Interviewer: The target is a DUF5319 domain-containing protein from Umezawaea, or possibly one domain of it: MAEPEEDHEHPELGDEERAELVGDLSDLAVYQALLEPGGVRGIVVDCGECEEPHFHDWALLRASLEQLLHDGRMRPHEPAYDPDPSSYVTWEYCRGYADGVTASEEAR

The starting design is a 78-residue minibinder: SPKEAIERVIKAMEELGEIASEEKGEKILERAKRRALQLLIYFVKRGELTDPEEIEKIKEEVEEVFKKKLEEIRRRRQ

Backbone model:
């Protein structure tokens, strides 16, 4: 049985969690820059609770993370209306793509 | 745009100054600086940034923000 999230009643984020969010915002800026020109609209996340993918456009995901950072509250996810799944990639895909670009640059 | 992408990373670096009075903040600041410089190199190699004066200005801004925020983090640890 999966435990509900409400058992974790922390109204505000700690400094470590806030620092991690800043790192995520930095990563997201890189991922958007590298992938958006090729037609990727954002990131897909598997929801563990509903077992359905959630599709997040770049700008909306960034705004949600910024709100979480500043207010300690996650906005309701705002997935793309009627998304084309082929236009979204996982966070892990983005990391691998960015690492590949970095490796290619260093190999010159 | 290339400039907007790098500015988003710089903005993240600036926000660390409000949060990171801890060792983790320094590591994340270093990562953000590295990412901004990697983006700069990426755009230069692709020909999307070609003006040497603009390239140097962006590099200087990234390094200036990094130095300022690193000093803020270290000062608060005293």
């Amino acid at each position: 049985m999966a435990e509900p999230e409400e058992d974790h009643e922390h109204p505000e984020l700690g400094d470590e969690e806030r620092a991690e969010l800043v790192g995520d915002l930095s990563d997201l800026a890189v991922y958007q820059a590298l992938l958006e020109p090729g037609g990727v609209r954002g990131i897909v996340v598997d929801c563990g609770e509903c077992e359905e993918p959630h599709f997040h456009d770049w700008a909306l995901l960034r705004a949600s993370l910024e709100q979480l950072l500043h207010d300690g509250r996650m906005r309701p996810h705002e997935p793309a209306y009627d998304p084309d799944p082929s236009s979204y990639v996982t966070w892990e895909y983005c990391r691998g793509y960015a690492d590949g670009v970095t490796a290619s640059e260093e190999a010159r | 745009s290339p400039k907007e992408a790098i500015e988003r990373v710089i903005k993240a670096m600036e926000e660390l100054g409000e949060i990171a009075s801890e060792e983790k903040g320094e590591k994340i600041l270093e990562r953000a600086k590295r990412r901004a410089l990697q983006l700069l190199i990426y755009f230069v190699k692709r020909g999307e940034l070609t003006d040497p004066e603009e390239i140097e200005k962006i590099k200087e801004e990234v390094e200036e923000v990094f130095k300022k925020k690193l000093e803020e983090i270290r000062r608060r640890r005293q």

Where does it sit?

Designer: Mainly along a helical stretch of the target from D15 to L34, where acidic residues lie beside the nonpolar A19, V22, A29, V30, A33 and L34. The site extends to target R62 and the region from R95 to R108. The binder faces it with its first two helices. Every structure here, and every gain, loss or tie, is computed rather than measured.

Interviewer: The first round puts two substitutions into the binder: R to W at position 8 and K to N at position 45. The arginine touches target A29 and R62, and the lysine lies near target R108. Would they tighten or loosen the grip?

Designer: Neither, the prediction says, so the start remains the running best. Tryptophan rests against target R62 and E66, while asparagine only grazes E105. Relief from two like-charge pairings may be offset by the lost contact with target A29.

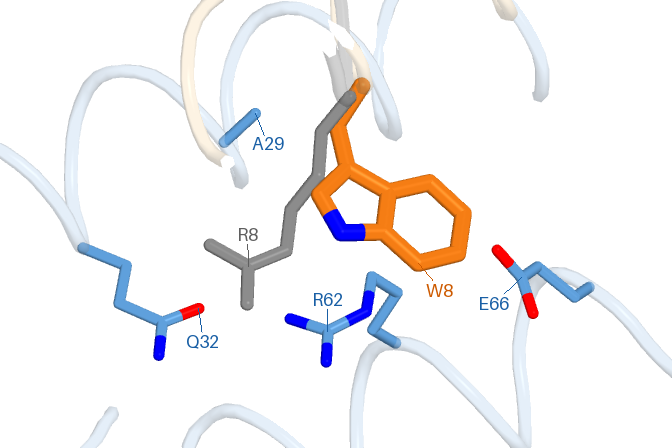
R to W at position 8 near target A29, R62 and E66, with the old side chain gray, the new one orange and target residues blue. In every panel, a dashed line is a polar contact in that particular model; a bond that most other predictions lack is treated as absent in the text.

Interviewer: Next come I to L at position 28 and R to N at position 35. The isoleucine touches target A19 and E20; the arginine forms a salt bridge with target D27 and leans on V30. Could this cost the binder some grip?

Designer: No, the predicted grip tightens greatly, and both enter the running best. Leucine keeps only target A19. Asparagine stays against target V30 and hydrogen bonds to S26 and D27. A short amide may suit these adjacent polar groups better than a long, flexible arginine, though either substitution could be responsible.

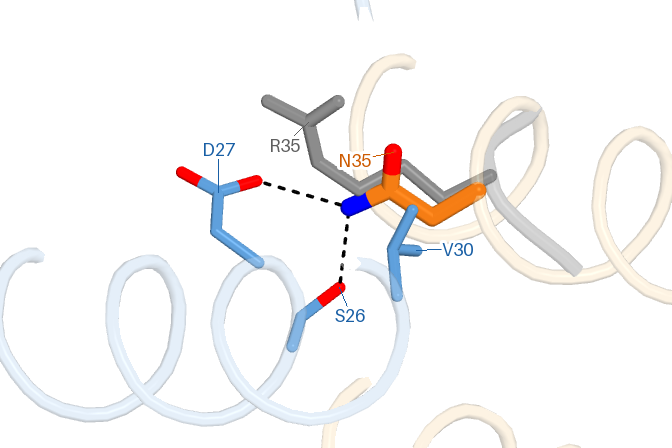
R to N at position 35, with target S26, D27 and V30.

Interviewer: Binder E15 touches target V22, and binder R31 pairs with target D27 near the positive R95. What happens with E to S at position 15 and R to N at position 31?

Designer: Predicted binding stays about level, and neither is kept. Serine still meets target V22, and asparagine hydrogen bonds to D27. That bond, without the nearby repulsion, may compensate for the salt bridge.

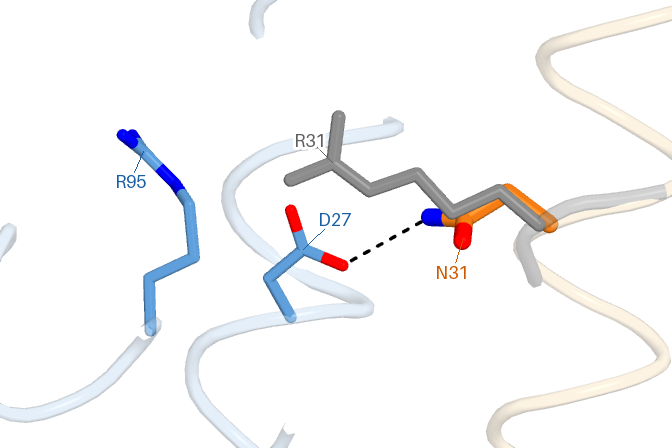
R to N at position 31, with target D27 and R95.

Interviewer: Binder V9 only brushes target S26 and A29, as binder R46 does target P37. With V to M at position 9 and R to V at position 46, is affinity gained or lost?

Designer: Much predicted affinity is lost, so both are dropped. Methionine reaches target S26, but the new valine has no lasting contact, and packing against target R62 and E20 disappears elsewhere. Binder R31 gains contacts with target G23 and D24, so the binder may have shifted unfavorably.

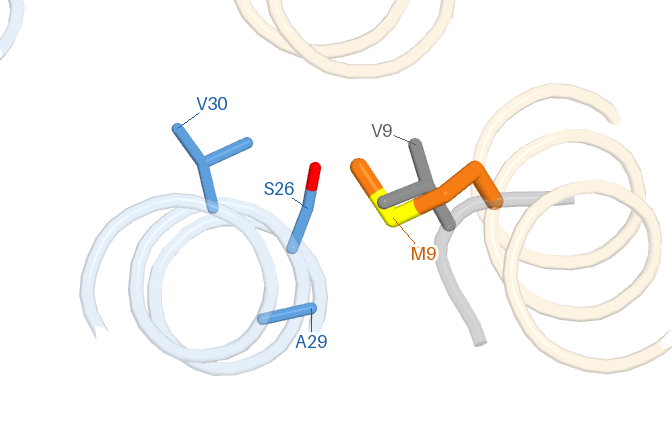
V to M at position 9, with target S26, A29 and V30.

Interviewer: Now take V to I at position 9, that same lightly touching valine, and K to R at position 45, whose lysine by now forms a salt bridge with target E105. Is that neutral?

Designer: No, it is predicted to be beneficial, and both join the running best. Isoleucine settles against target S26 and A29. Arginine keeps the salt bridge and lies against target R108 despite their like charges, while binder L39 regains an earlier contact with target A33. Slightly larger side chains plausibly fill out both spots.

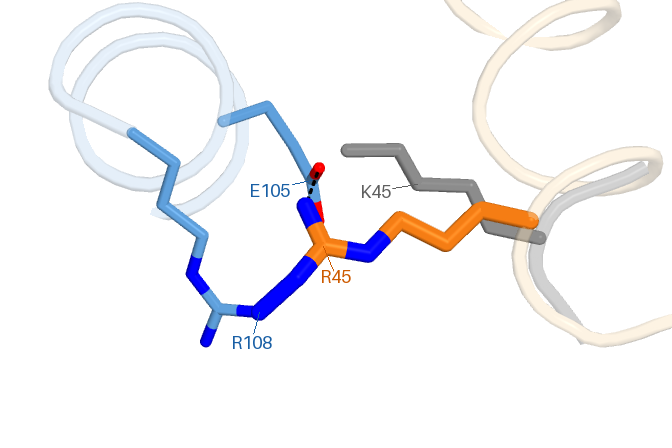
K to R at position 45, with target E105 and R108.

Interviewer: Would R to E at position 31 and Y to M at position 42 make the binder better? The arginine pairs with target D27, and the tyrosine covers target L34 and V101.

Designer: Probably not; the prediction is worse. Glutamate finds no stable partner, perhaps repelled by target D27. Methionine touches target A33 and L34 but gives up V101, so it no longer spans the two parts of the site. Neither is kept.

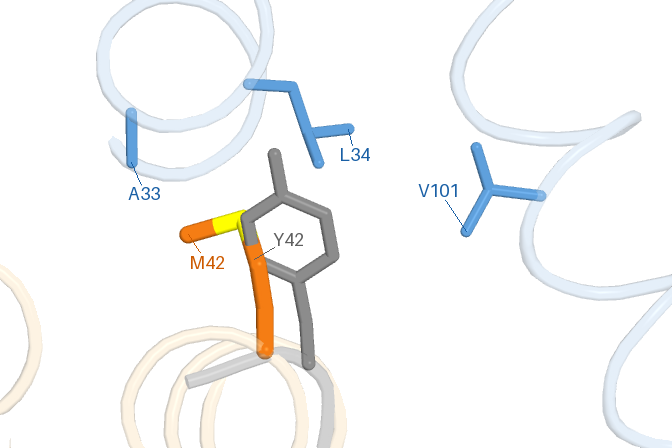
Y to M at position 42, with target A33, L34 and V101.

Interviewer: Binder E48, in a loop, and E63, in the third helix, make no lasting target contact. Would E to L at position 48 and E to Y at position 63 tighten or loosen the grip?

Designer: Neither, as modelled, and the running best stands. Binder R45 adds a hydrogen bond to the backbone of target E105, but both new side chains stay off the interface, which probably explains the tie.

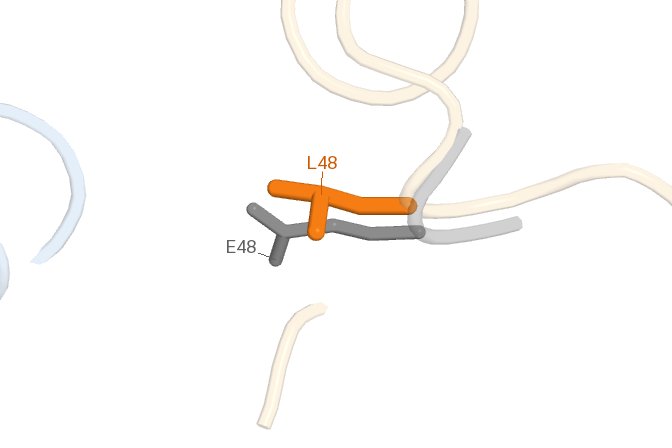
E to L at position 48, with no target residue close enough to draw.

Interviewer: Binder Q38 rests on target T102, while binder I41 has no regular partner. Could Q to H at position 38 and I to E at position 41 cost some grip?

Designer: No, the computed grip stays about as before, and neither is adopted. Histidine keeps the contact with target T102. Glutamate comes near the negative target E105, apparently at little cost, perhaps because water screens the charges.

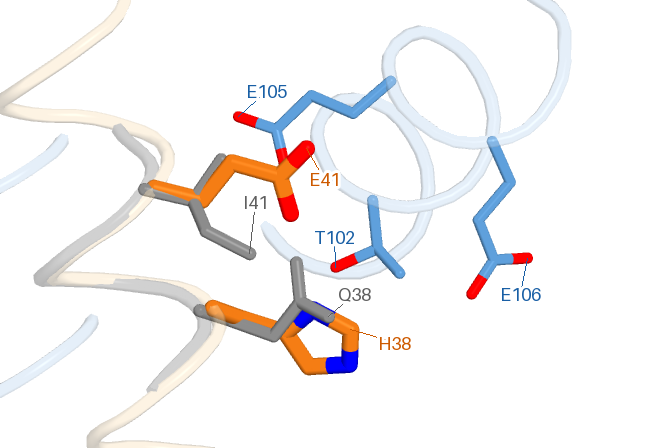
Q to H at position 38 and I to E at position 41, with target T102, E105 and E106.

Interviewer: Binder L16 sits on target A19 and V22, and binder L39 on target V30, A33 and L34. What happens with L to R at position 16 and L to Q at position 39?

Designer: Predicted binding deteriorates sharply, and the pair is rejected. The binder cannot be placed reliably, so there are no new contacts to describe. Polar groups on these nonpolar patches would probably shed water without finding replacement partners.

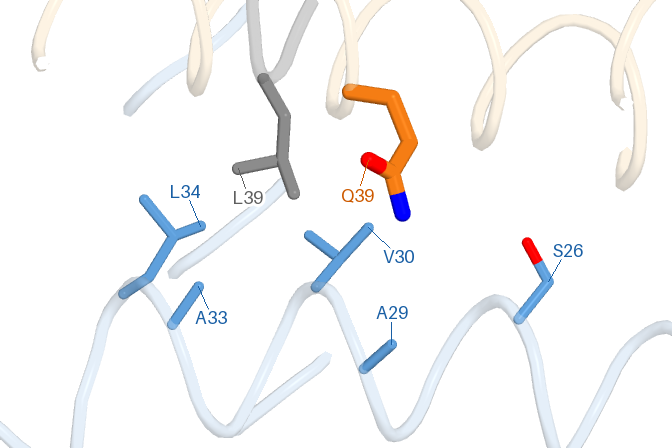
L to Q at position 39, with target V30, A33 and L34.

Interviewer: Binder I19 lies against target R18 and A19, and binder R31 still pairs with target D27. Do I to K at position 19 and R to M at position 31 gain or lose affinity?

Designer: They are predicted to lose it, and are set aside. Lysine retains only target R18, and methionine has no persistent contact. Losing target A19, losing D27, or both could account for it.

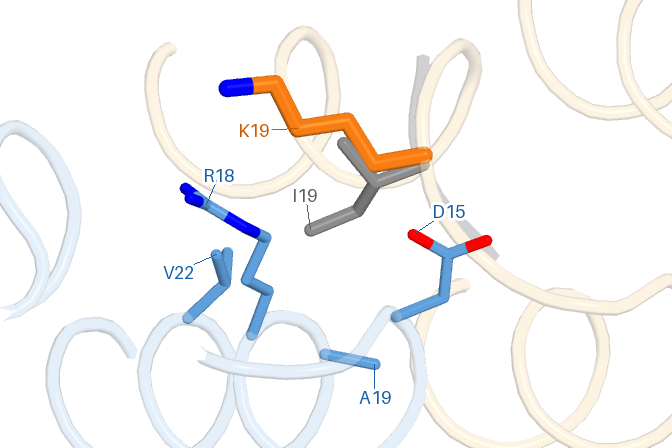
I to K at position 19, with target D15, R18, A19 and V22.

Interviewer: Is L to F at position 16, with E to N at position 22, neutral? The leucine touches target A19 and V22, and the loop glutamate lies near target E16.

Designer: No, it is computed to be detrimental, so neither stays. Phenylalanine touches the same residues, asparagine removes a like-charge pairing, and binder K11 gains a salt bridge with target E66. The contacts don't explain the decline, though the ring may fit less well.

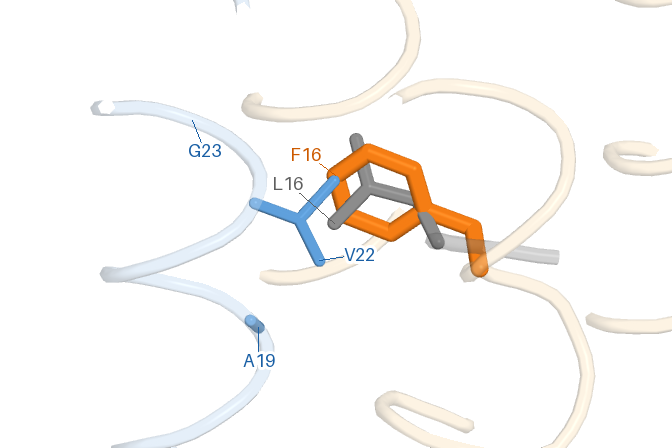
L to F at position 16, with target A19, V22 and G23.

Interviewer: Would A to S at position 12 and L to K at position 39 make the binder better? The alanine touches target S26, and the leucine covers target V30, A33 and L34.

Designer: Probably not; it looks far worse, with no dependable predicted arrangement, and is discarded. Both rounds that make position 39 polar end this way, suggesting it needs a hydrophobic side chain, although neither changes it alone.

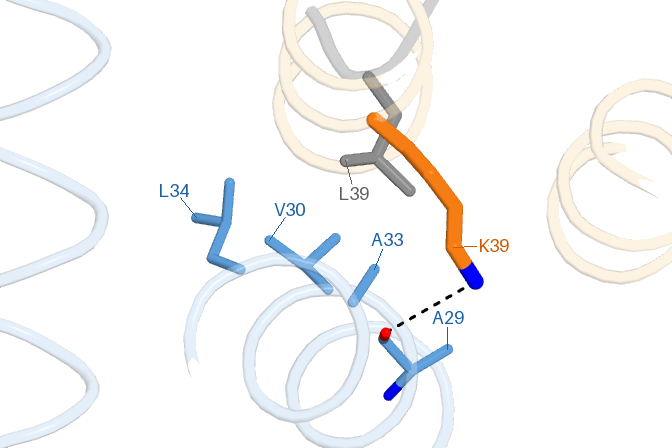
L to K at position 39, with target A29, V30, A33 and L34.

Interviewer: Binder A5 skims target A29 and A33, and binder R31 has its salt bridge to target D27. Would A to V at position 5 and R to P at position 31 tighten or loosen the grip?

Designer: Loosen it, by prediction, so the running best is unchanged. Valine still only skims the surface. Proline loses target D27 and may distort the second helix, since it lacks a backbone amide hydrogen. Binder A12 also loses touch with target S26.

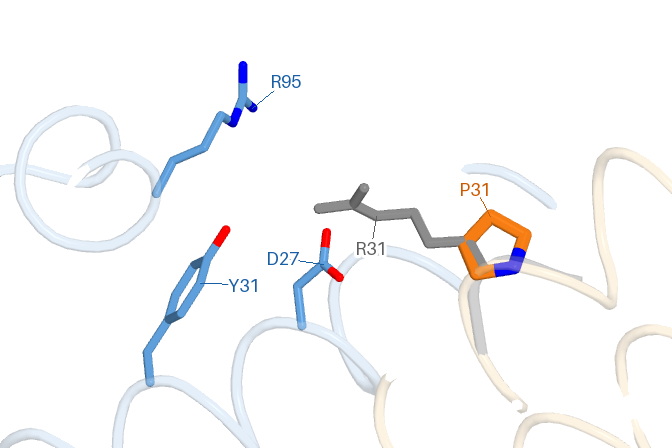
R to P at position 31, with target D27, Y31 and R95.

Interviewer: Could I to V at position 19 and N to A at position 35 cost some grip? The isoleucine meets target R18 and A19; the asparagine bonds to target S26 and D27 and touches V30.

Designer: Yes, the modelled grip loosens greatly, and both are dropped. Valine keeps only target R18, and alanine scarcely reaches V30. Binder I9 and L39 each lose some packing too. The missing hydrogen bonds are a plausible cause.

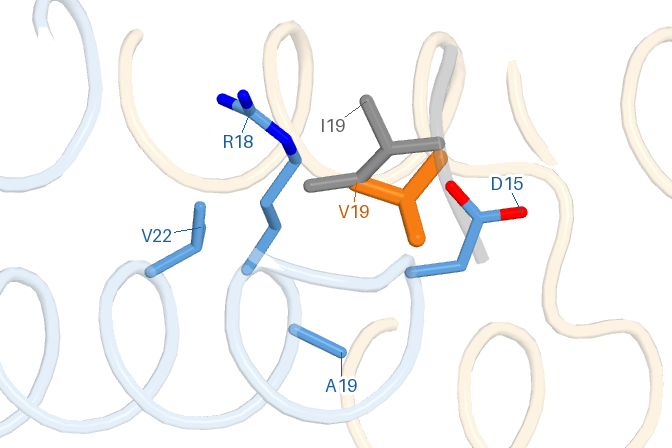
I to V at position 19, with target D15, R18, A19 and V22.

Interviewer: What happens when that same I to V at position 19 comes with R to E at position 8, where the arginine lies against target A29 and R62?

Designer: Binding is expected to deteriorate, so neither is retained. Glutamate loses that packing and approaches the negative target E66, while valine touches only target A19. The milder decline hints that removing binder N35 mattered in the previous round, though the valine's own effect is unknown.

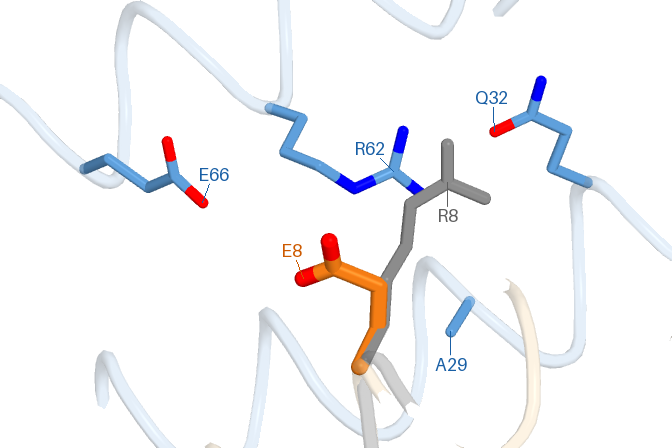
R to E at position 8, with target A29, Q32, R62 and E66.

Interviewer: Binder A12 touches target S26, and binder E15 target V22. Do A to N at position 12 and E to M at position 15 gain or lose affinity?

Designer: They lose a great deal of predicted affinity and are not kept. Asparagine leaves target S26 for V22 and L25, while methionine keeps target V22 and adds L69. Since position 15 holds its contact, crowding at position 12 seems the likelier cause.

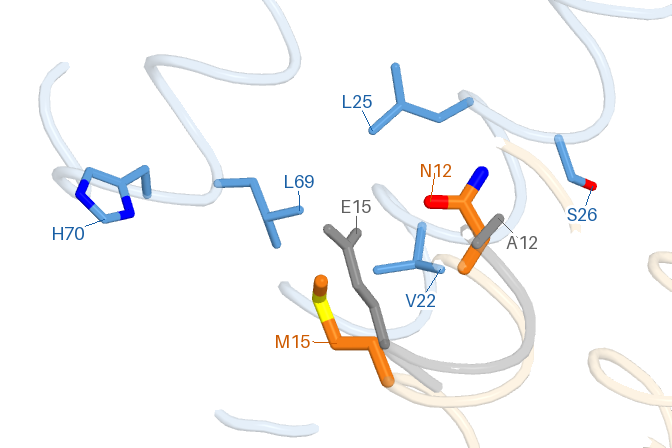
A to N at position 12 and E to M at position 15, with target V22, L25, S26 and L69.

Interviewer: Which design is best overall?

Designer: The one carrying V to I at position 9, I to L at position 28, R to N at position 35 and K to R at position 45. It is predicted to be far better than the start, with a confidently modelled interface: SPKEAIERIIKAMEELGEIASEEKGEKLLERAKRNALQLLIYFVRRGELTDPEEIEKIKEEVEEVFKKKLEEIRRRRQ

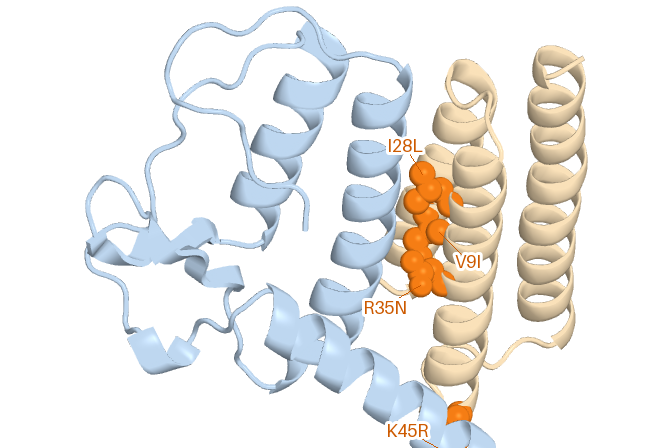
The whole final complex, with the target pale blue, the binder pale orange and side chains that differ from the start as orange spheres.

Interviewer: What does this target want from a binder?

Designer: Substitutions come in pairs here, so each preference is an inference. The predictions favor a closely fitting nonpolar face: binder L16, I19 and L28 around target A19, binder I9 and a small A12 against target S26, binder L39 over target V30, A33 and L34, and binder Y42 reaching across to target V101.

They also favor polar partners for target D27, namely asparagine at binder position 35 and arginine or asparagine at 31. Positive residues flank these, with binder K24 facing target E16 and E20, and binder R45 facing target E105.

On the binder, they disfavor polar residues at 39, arginine or phenylalanine at 16, methionine at 9, glutamate at 8, and replacements for A12 or I19. They also count against any side chain at 31 or 35 that gives up its bond to target D27.